# Mutating a nanobody against a Streptomyces acyl carrier protein

A serine at the start of a helix is the landmark of this site, on an acyl carrier protein from Streptomyces. The binder was a 121-residue nanobody. All structures and binding changes here came from computed predictions, and none was measured.

Target sequence: MWDVTFEKVLRASLRGLPDQVDLEADALLTRFGLDSLATVGLIAALEEAYAVVIPDEAVNPMNFRTPRTIWTVLSAARGEPTEAAG

Starting nanobody: QVQLQESGGGLVQAGGSLRLSCTYSGQTFRIYAMGWFRQAPGKERETVATILLGSGFAQYADAVKGRFTISRDNAKDTVYLEMNSLKPEDTAVYYCASFATRGRGGVEENWGQGTQVTVSS

Structure prediction before any mutation:
């Protein structure tokens, strides 16, 4: 679903997820310590890794609940709706 | 560089209320979150409350849930901590902090100088 860069960046923001355990797309990331402050760190890392700006209004708990929702927010920031296939 | 100005601390009797304010300025990058933190003598600094500036979503330490409210006024570049039903164990220096991205992956943390809150019995 996502690339290796996304997985590396996201895992760096989590606690208690062993390296050999798959990161499921619908896993609830609060179970791995992704609170509001960790989310700011994750956003900073994603914006750097992908050279994008994530809009302020996209930064909320619903959009950062799972790897799937985060990837969706990031994909939208990478390819604005008028131009990108993702 | 973000600069933070705290106000509203002081001495209050147990059961009383205080409202702390933190005004931020000088930001070069977007501030995603703000928070209030406290440190009592002989203890480590602990998180009291945080707020996401875009959505207004707040999180609280268990010790203050139901008694403290964090809020923001983005038009005034100000974050508040309304503290109700204060207890002597809330006595601490309270710090405001901002958490922004630098646009190159790092998180820029900026901290206020702290304001003393003293709750007497």

Numbering runs sequentially along each chain, without an antibody scheme. Every mutation was made in the binder, on the running best design.

At the start, the binder's CDR1 loop placed Arg30 in salt bridges with the target's Glu47 and Asp56, and Tyr32 against its Val40 and Ile43. CDR2 met the landmark serine, Ser36, and the target's Pro61, while CDR3 lay against its Leu37, Val40 and Ala44.

## Arg30His, Ala33Phe and Gly106Leu

Under Arg30His, Ala33Phe and Gly106Leu, predicted interaction with the target was disfavoured. No reliable pose emerged. Histidine is shorter than arginine and mostly uncharged, so it probably could not replace the two salt bridges, though the added bulk at 33 and 106 may also have mattered.

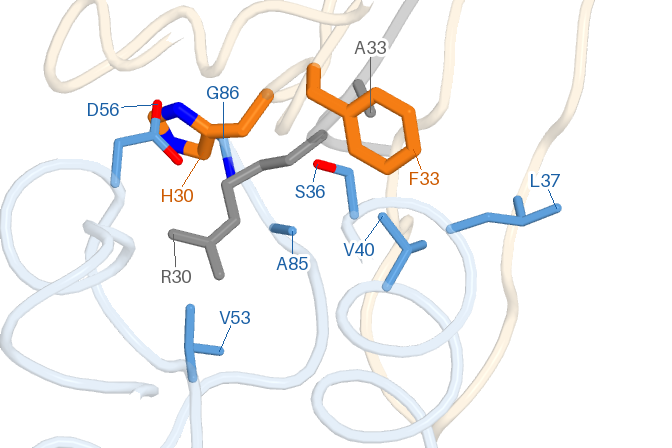
Arg30His and Ala33Phe with target residues including Leu37, Val40 and Asp56; old side chains are gray, new ones orange and the target's residues blue. Each close-up shows one of several predicted models, with close polar atoms joined by dashes; the description keeps to bonds found in a majority of the models.

## Tyr32Leu, Phe57Asn and Thr101Trp

When Tyr32Leu, Phe57Asn and Thr101Trp were introduced, predicted binding declined. The variant's placement was uncertain. Leucine could not supply Tyr32's hydrogen bond to the target's Glu47, asparagine removed the ring that lay on its Pro61, and tryptophan may have crowded its Ala44.

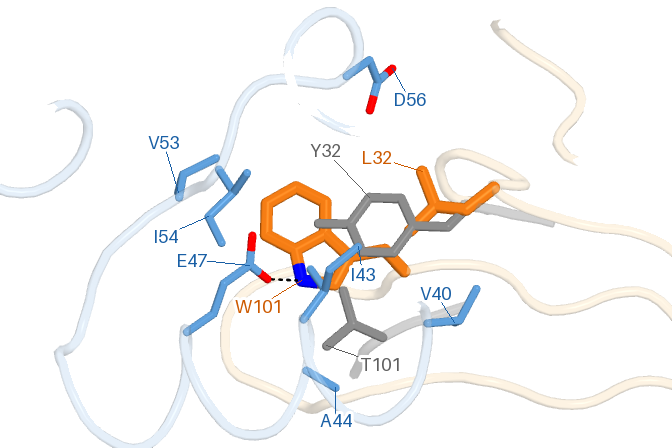
Tyr32Leu and Thr101Trp with the target's Val40, Ile43, Ala44 and Glu47.

## Thr50Ile and Thr101Ala

Against the running best, Thr50Ile with Thr101Ala was predicted to make a better binder. In CDR2, Ile50 kept threonine's contact with the target's Leu37 and also reached its Ser36, which the binder's Leu52 released. Ala101 in CDR3 lost hold of the target's Ala44, while the binder's Ser55 gained a hydrogen bond to the target's Val59 backbone.

A greasier side chain beside a leucine is a plausible benefit, but the mutations were not separated. Both were carried forward.

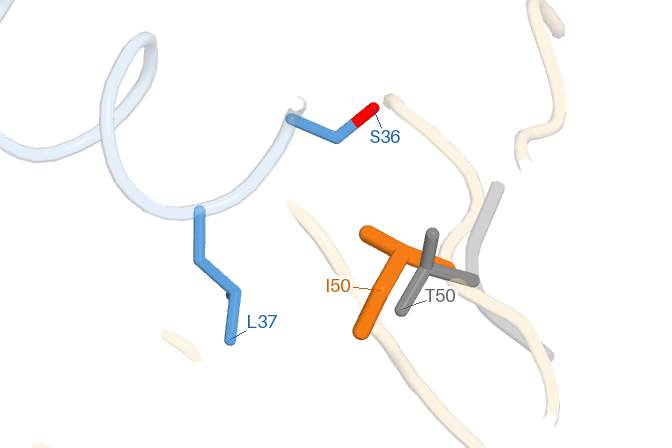
Thr50Ile with the target's Ser36 and Leu37.

## Ala33Leu and Phe57Ser

In the variant with Ala33Leu and Phe57Ser, modelled recognition of the target was much poorer than in the running best. No dependable pose was found. Ala33 had only grazed the target's Val40, whereas Phe57 had rested on its Pro61. Aromatic rings pack well against proline, and serine offers little comparable surface.

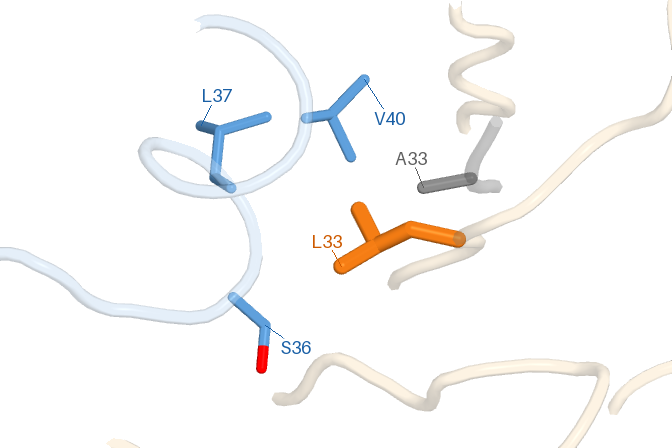
Ala33Leu with the target's Ser36, Leu37 and Val40.

## Ala33Leu and Ala101Thr

Ala33Leu with Ala101Thr yielded a binder predicted to grip the target far less firmly. Both new side chains found partners, Leu33 on the target's Ser36 and Val40, and Thr101 on its Ile43 and Ala44. However, the binder's Phe37 and Ile50 came away from the target's Leu37, and Ser55 lost its backbone hydrogen bond. The local gains apparently cost the fit elsewhere.

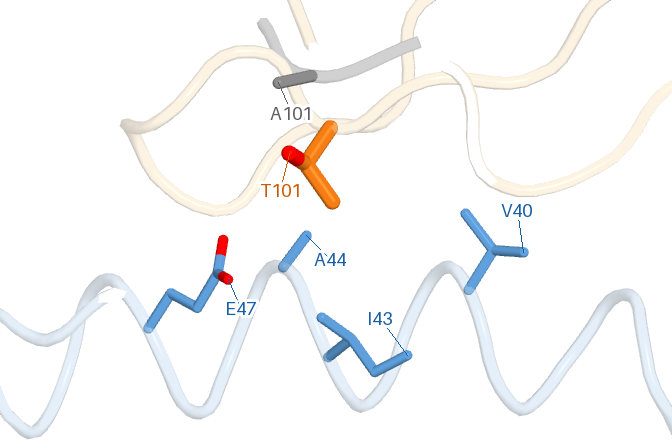
Ala101Thr with the target's Val40, Ile43, Ala44 and Glu47.

## Phe57Tyr and Phe99Met

The binder bearing Phe57Tyr and Phe99Met underperformed the running best in the prediction. Tyr57 still covered the target's Pro61, but Met99 in CDR3 merely brushed the target's Leu37, where phenylalanine had packed. The framework's Phe37 also left that leucine, so reduced hydrophobic cover may explain the decline.

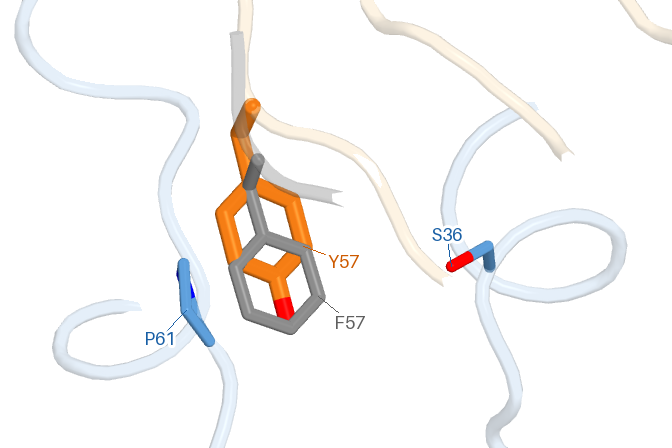
Phe57Tyr with the target's Ser36 and Pro61.

## Arg30Ile and Gly105Tyr

Under Arg30Ile and Gly105Tyr, computed interaction with the target was strongly disfavoured. The complex could not be placed with confidence. Isoleucine could offer neither Arg30's charge to the target's Glu47 and Asp56 nor its hydrogen bond to the target's Ile54 backbone. Tyrosine also put a large ring where CDR3 had skimmed the target's Ala44 and Glu48.

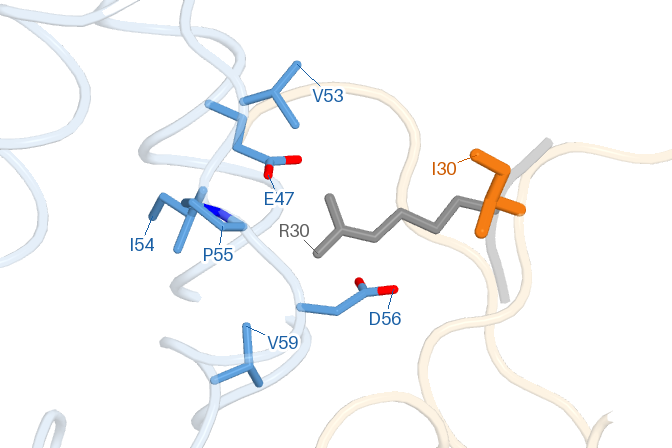
Arg30Ile, laid onto the earlier design's pose, with the target's Glu47, Ile54 and Asp56.

## Ile50Thr and Phe57Leu

When Ile50Thr and Phe57Leu were introduced, predicted binding fell sharply. With no trustworthy pose, the explanation is tentative. Both mutations reduced nonpolar surface in CDR2, one beside the target's Leu37 and the other over its Pro61.

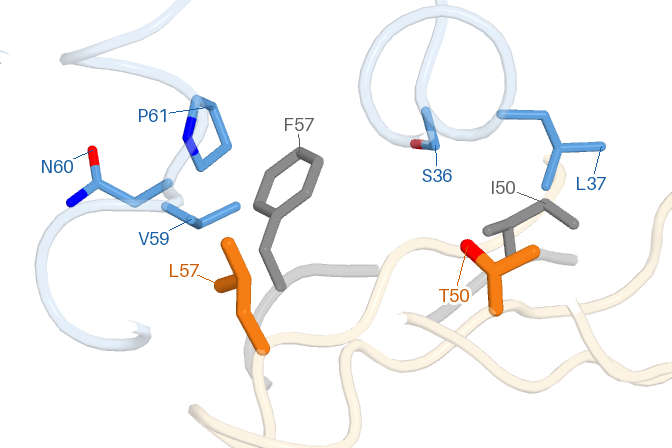
Ile50Thr and Phe57Leu with the target's Ser36, Leu37 and Pro61.

## Phe57Ile, Arg104Tyr and Val107Phe

Against the running best, Phe57Ile, Arg104Tyr and Val107Phe were predicted to leave a much poorer binder. Its position on the target was unresolved. The ring over the target's Pro61 was gone, as was a positive charge near its Glu48, and phenylalanine may have been too large for Val107's place on the target's Val40.

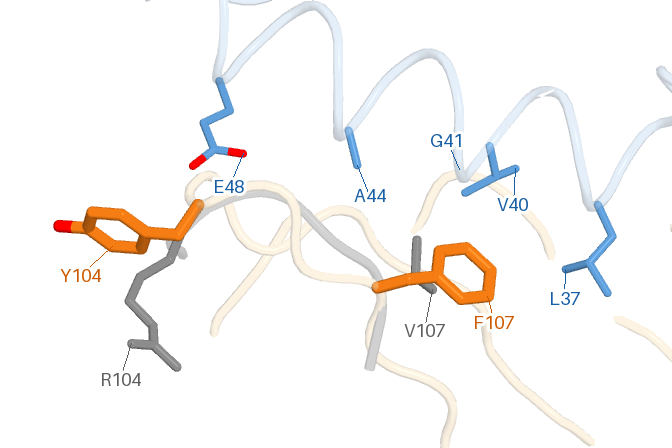
Val107Phe and Arg104Tyr with the target's Val40, Ala44 and Glu48.

## Tyr32Arg, Ala33Leu and Ala101Thr

In the variant with Tyr32Arg, Ala33Leu and Ala101Thr, predicted recognition was greatly improved over the running best. Arg32 kept tyrosine's contact with the target's Val40 and took over Arg30's salt bridges to Glu47 and Asp56, along with its hydrogen bond to the Ile54 backbone. Arg30 now rested on the target's Val53. Leu33 packed against the target's Ser36, Leu37 and Val40, while Thr101 met its Ile43 and Ala44 and hydrogen-bonded to its Glu47.

Ala33Leu with Ala101Thr had fared badly on the same parent, so Tyr32Arg made the difference in this combination. Arginine's long nonpolar stem and charged tip suit a spot where hydrophobic surface borders two acids. All three mutations were carried forward.

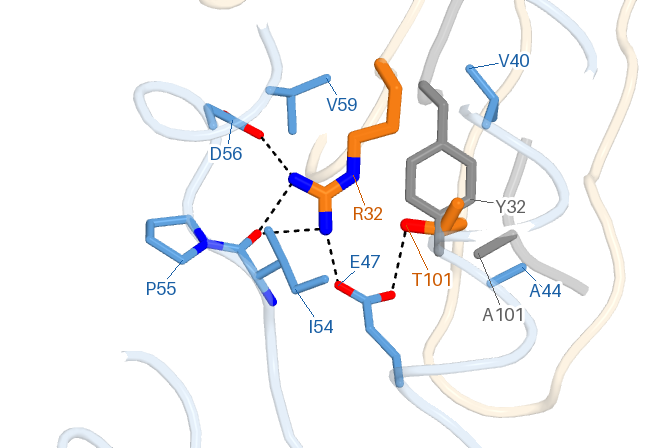
Tyr32Arg and Ala101Thr with the target's Val40, Ala44, Glu47, Ile54 and Asp56.

## Arg32Asn and Phe57Tyr

Arg32Asn with Phe57Tyr yielded a binder expected to grip the target much less firmly. Tyr57 stayed on the target's Pro61. The short, neutral Asn32 still touched the target's Val40 but lost both salt bridges and the backbone hydrogen bond. The binder's Arg30 regained a salt bridge to the target's Asp56, apparently too little to compensate.

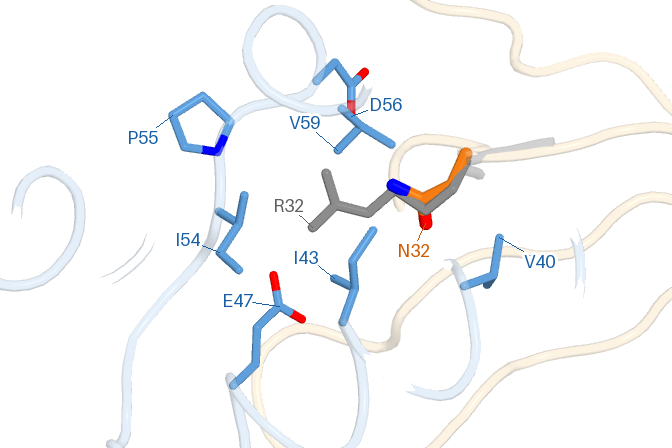
Arg32Asn with the target's Val40, Glu47, Ile54 and Asp56.

## Ile50Thr and Thr101Ile

The binder bearing Ile50Thr and Thr101Ile was predicted to underperform the running best. Position 50 now only grazed the target's Ser36, with either side chain. Ile101 added packing on the target's Val40 but had no hydroxyl for its Glu47, suggesting that the hydrogen bond was worth more. The binder's Arg30 and Ser55 also lost contacts.

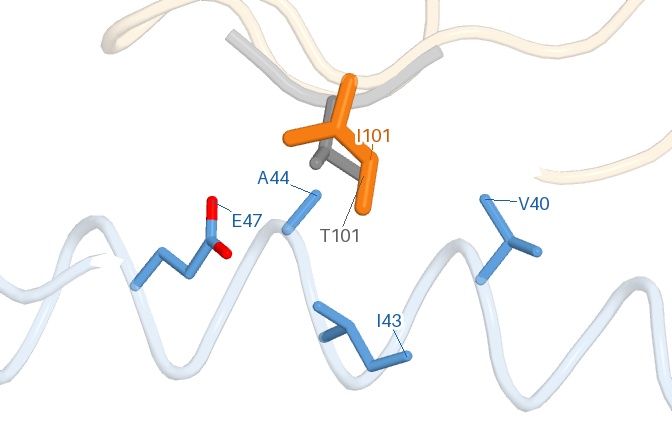
Thr101Ile with the target's Val40, Ile43, Ala44 and Glu47.

## Gly105Pro and Gly106Ser

Under Gly105Pro and Gly106Ser, modelled interaction with the target was disfavoured. Pro105 gained packing on the target's Glu48, and Ser106 stayed as loosely against its Ala44 as glycine had. These contacts do not explain the decline, though CDR3 may need backbone angles that glycine adopts most easily.

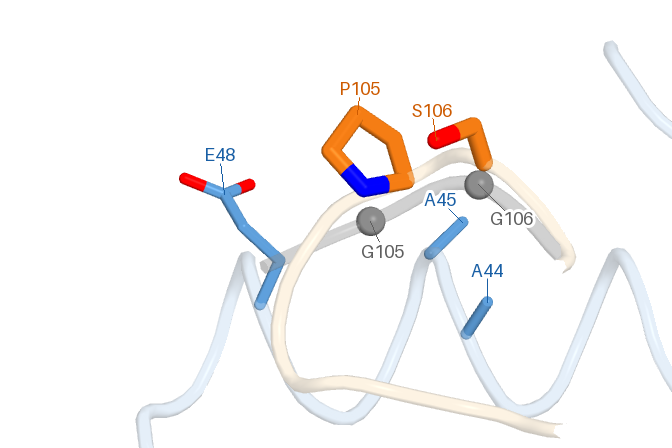
Gly105Pro and Gly106Ser with the target's Ala44, Ala45 and Glu48.

## Arg32Ala and Ser55Asp

When Arg32Ala and Ser55Asp were introduced, computed binding dropped steeply. No convincing pose remained. Alanine removed the side chain linking the target's Glu47, Asp56 and Ile54. Aspartate, replacing a serine that lay on the target's Asn60, added negative charge near an already acidic surface.

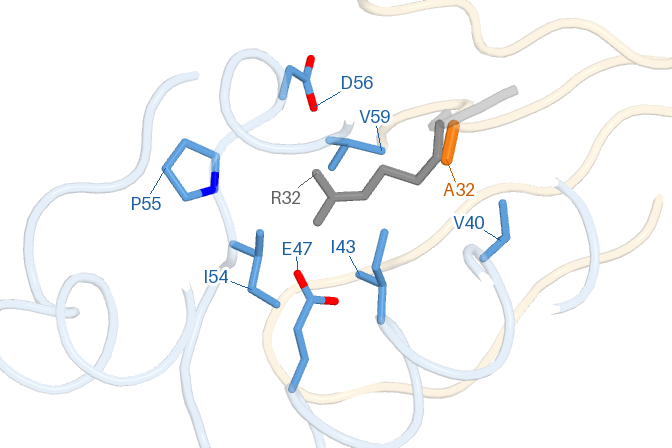
Arg32Ala with the target's Val40, Glu47, Ile54 and Asp56.

## Phe57Gln and Gly105Leu

Against the running best, Phe57Gln with Gly105Leu was predicted to leave a poorer binder. Gln57 still reached the target's Pro61, though a polar amide is probably a weaker partner than a ring. Leu105 found no lasting contact where glycine had grazed the target's Ala44 and Glu48.

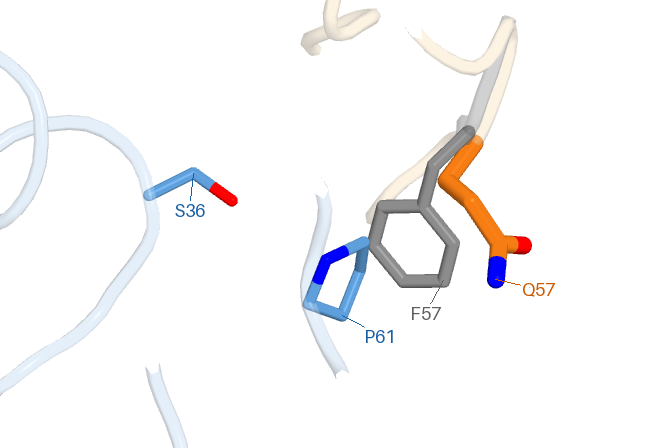
Phe57Gln with the target's Ser36 and Pro61.

## Arg30His and Leu52Tyr

In the variant with Arg30His and Leu52Tyr, predicted recognition was improved over the running best. His30 stayed on the target's Val53 and added a hydrogen bond to its Asp56. Leu52 had packed only on the target's Val59, whereas the broader Tyr52 also covered Ser36, Asn60 and Pro61. The binder's Ser55 traded packing on the target's Asn60 for a hydrogen bond to its Val59 backbone, and the binder's Gln59 lost one to the target's Ser36.

Arg30His had earlier been part of a losing variant, but Arg32 now supplied the salt bridges, which probably freed position 30. Either mutation could have driven the gain, and both were carried forward.

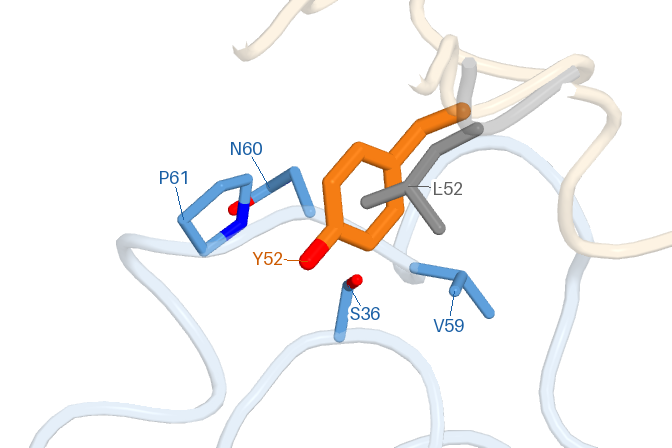
Leu52Tyr with the target's Ser36, Val59, Asn60 and Pro61.

## Gly105Lys and Val107Leu

Gly105Lys with Val107Leu yielded a binder predicted to grip the target less firmly. Lys105 made no stable contact despite the target's nearby Glu48, and Leu107 simply kept valine's packing on the target's Val40. The binder's Tyr52 and Gln59 gained hydrogen bonds to the target's Ser36 while Ser55 lost its own to the Val59 backbone, leaving no clear explanation in the contacts.

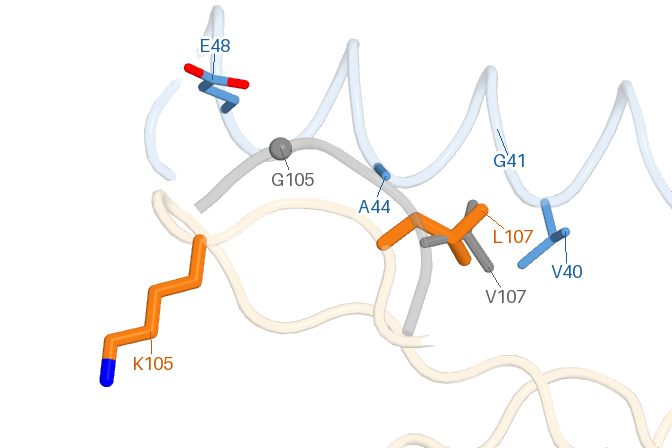
Val107Leu and Gly105Lys with the target's Val40, Ala44 and Glu48.

## Leu33Tyr and Tyr52Met

The binder bearing Leu33Tyr and Tyr52Met fell far short of the running best in predicted binding. Tyr33 reached the target's Val59 but abandoned its Leu37, and Met52 retained only the target's Asn60 and Pro61. The binder's His30 also lost both contacts, suggesting that the mutations disturbed the seating of CDR1.

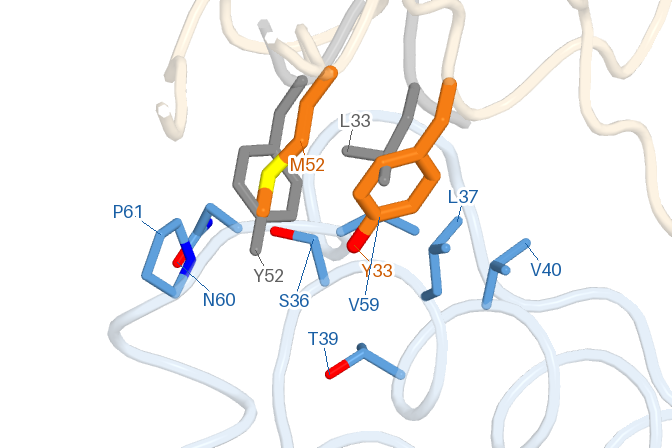
Leu33Tyr and Tyr52Met with the target's Ser36, Leu37, Val40, Val59, Asn60 and Pro61.

## Phe57Tyr, Phe99Tyr and Thr101Ile

Under Phe57Tyr, Phe99Tyr and Thr101Ile, predicted interaction with the target was strongly disfavoured. Tyr57 stayed on the target's Pro61, and Tyr99 and Ile101 both gained packing on its Val40. However, the hydrogen bond from position 101 to the target's Glu47 vanished, the binder's Arg32 left Val40, and His30 disengaged. The larger CDR3 side chains may have crowded CDR1.

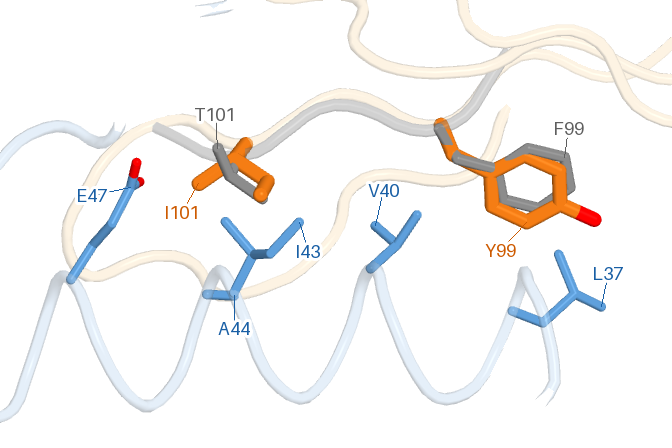
Thr101Ile and Phe99Tyr with the target's Leu37, Val40, Ala44 and Glu47.

## The resulting design

The best design overall carried Arg30His, Tyr32Arg, Ala33Leu, Thr50Ile and Leu52Tyr, with position 101 back at threonine. It was predicted to bind far better than the starting nanobody, through a confidently modelled interface.

Final nanobody: QVQLQESGGGLVQAGGSLRLSCTYSGQTFHIRLMGWFRQAPGKERETVAIIYLGSGFAQYADAVKGRFTISRDNAKDTVYLEMNSLKPEDTAVYYCASFATRGRGGVEENWGQGTQVTVSS

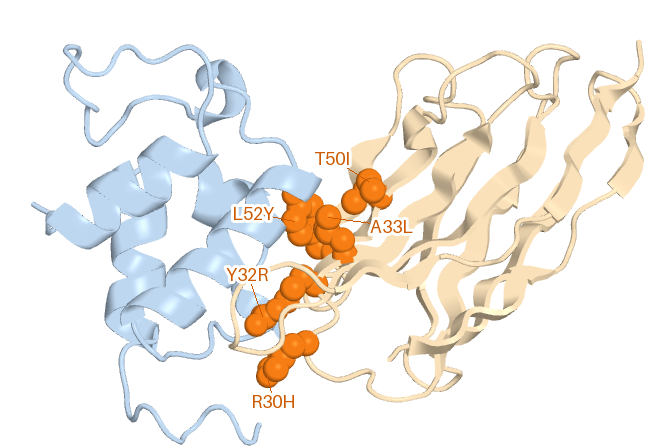
The final complex, with the target pale blue, the binder pale orange and side chains that differ from the start shown as orange spheres.

## What this target wants

Above all, the predictions favoured an arginine at binder position 32, bridging the target's Glu47 and Asp56 and bonding to its Ile54 backbone. Around it, they favoured hydrogen-bonding side chains: histidine at 30 for the target's Asp56, and threonine at 101 for its Glu47.

On the target's Ser36, Leu37 and Val40, the preferred binder residues were hydrophobic: Leu33, Ile50, Phe99 and Val107, with Leu33 paying off only alongside Arg32. The target's stretch from Val59 to Pro61 suited aromatic rings at binder positions 52 and 57, with Ser55 bonding to its backbone.

The predictions argued against leaving the acidic pair without an arginine, trading Thr101's hydroxyl for bulk, or replacing the glycines at 105 and 106. Every variant that replaced Phe57 also lost ground. Since mutations always came in groups, these preferences are firmer for combinations than for single residues.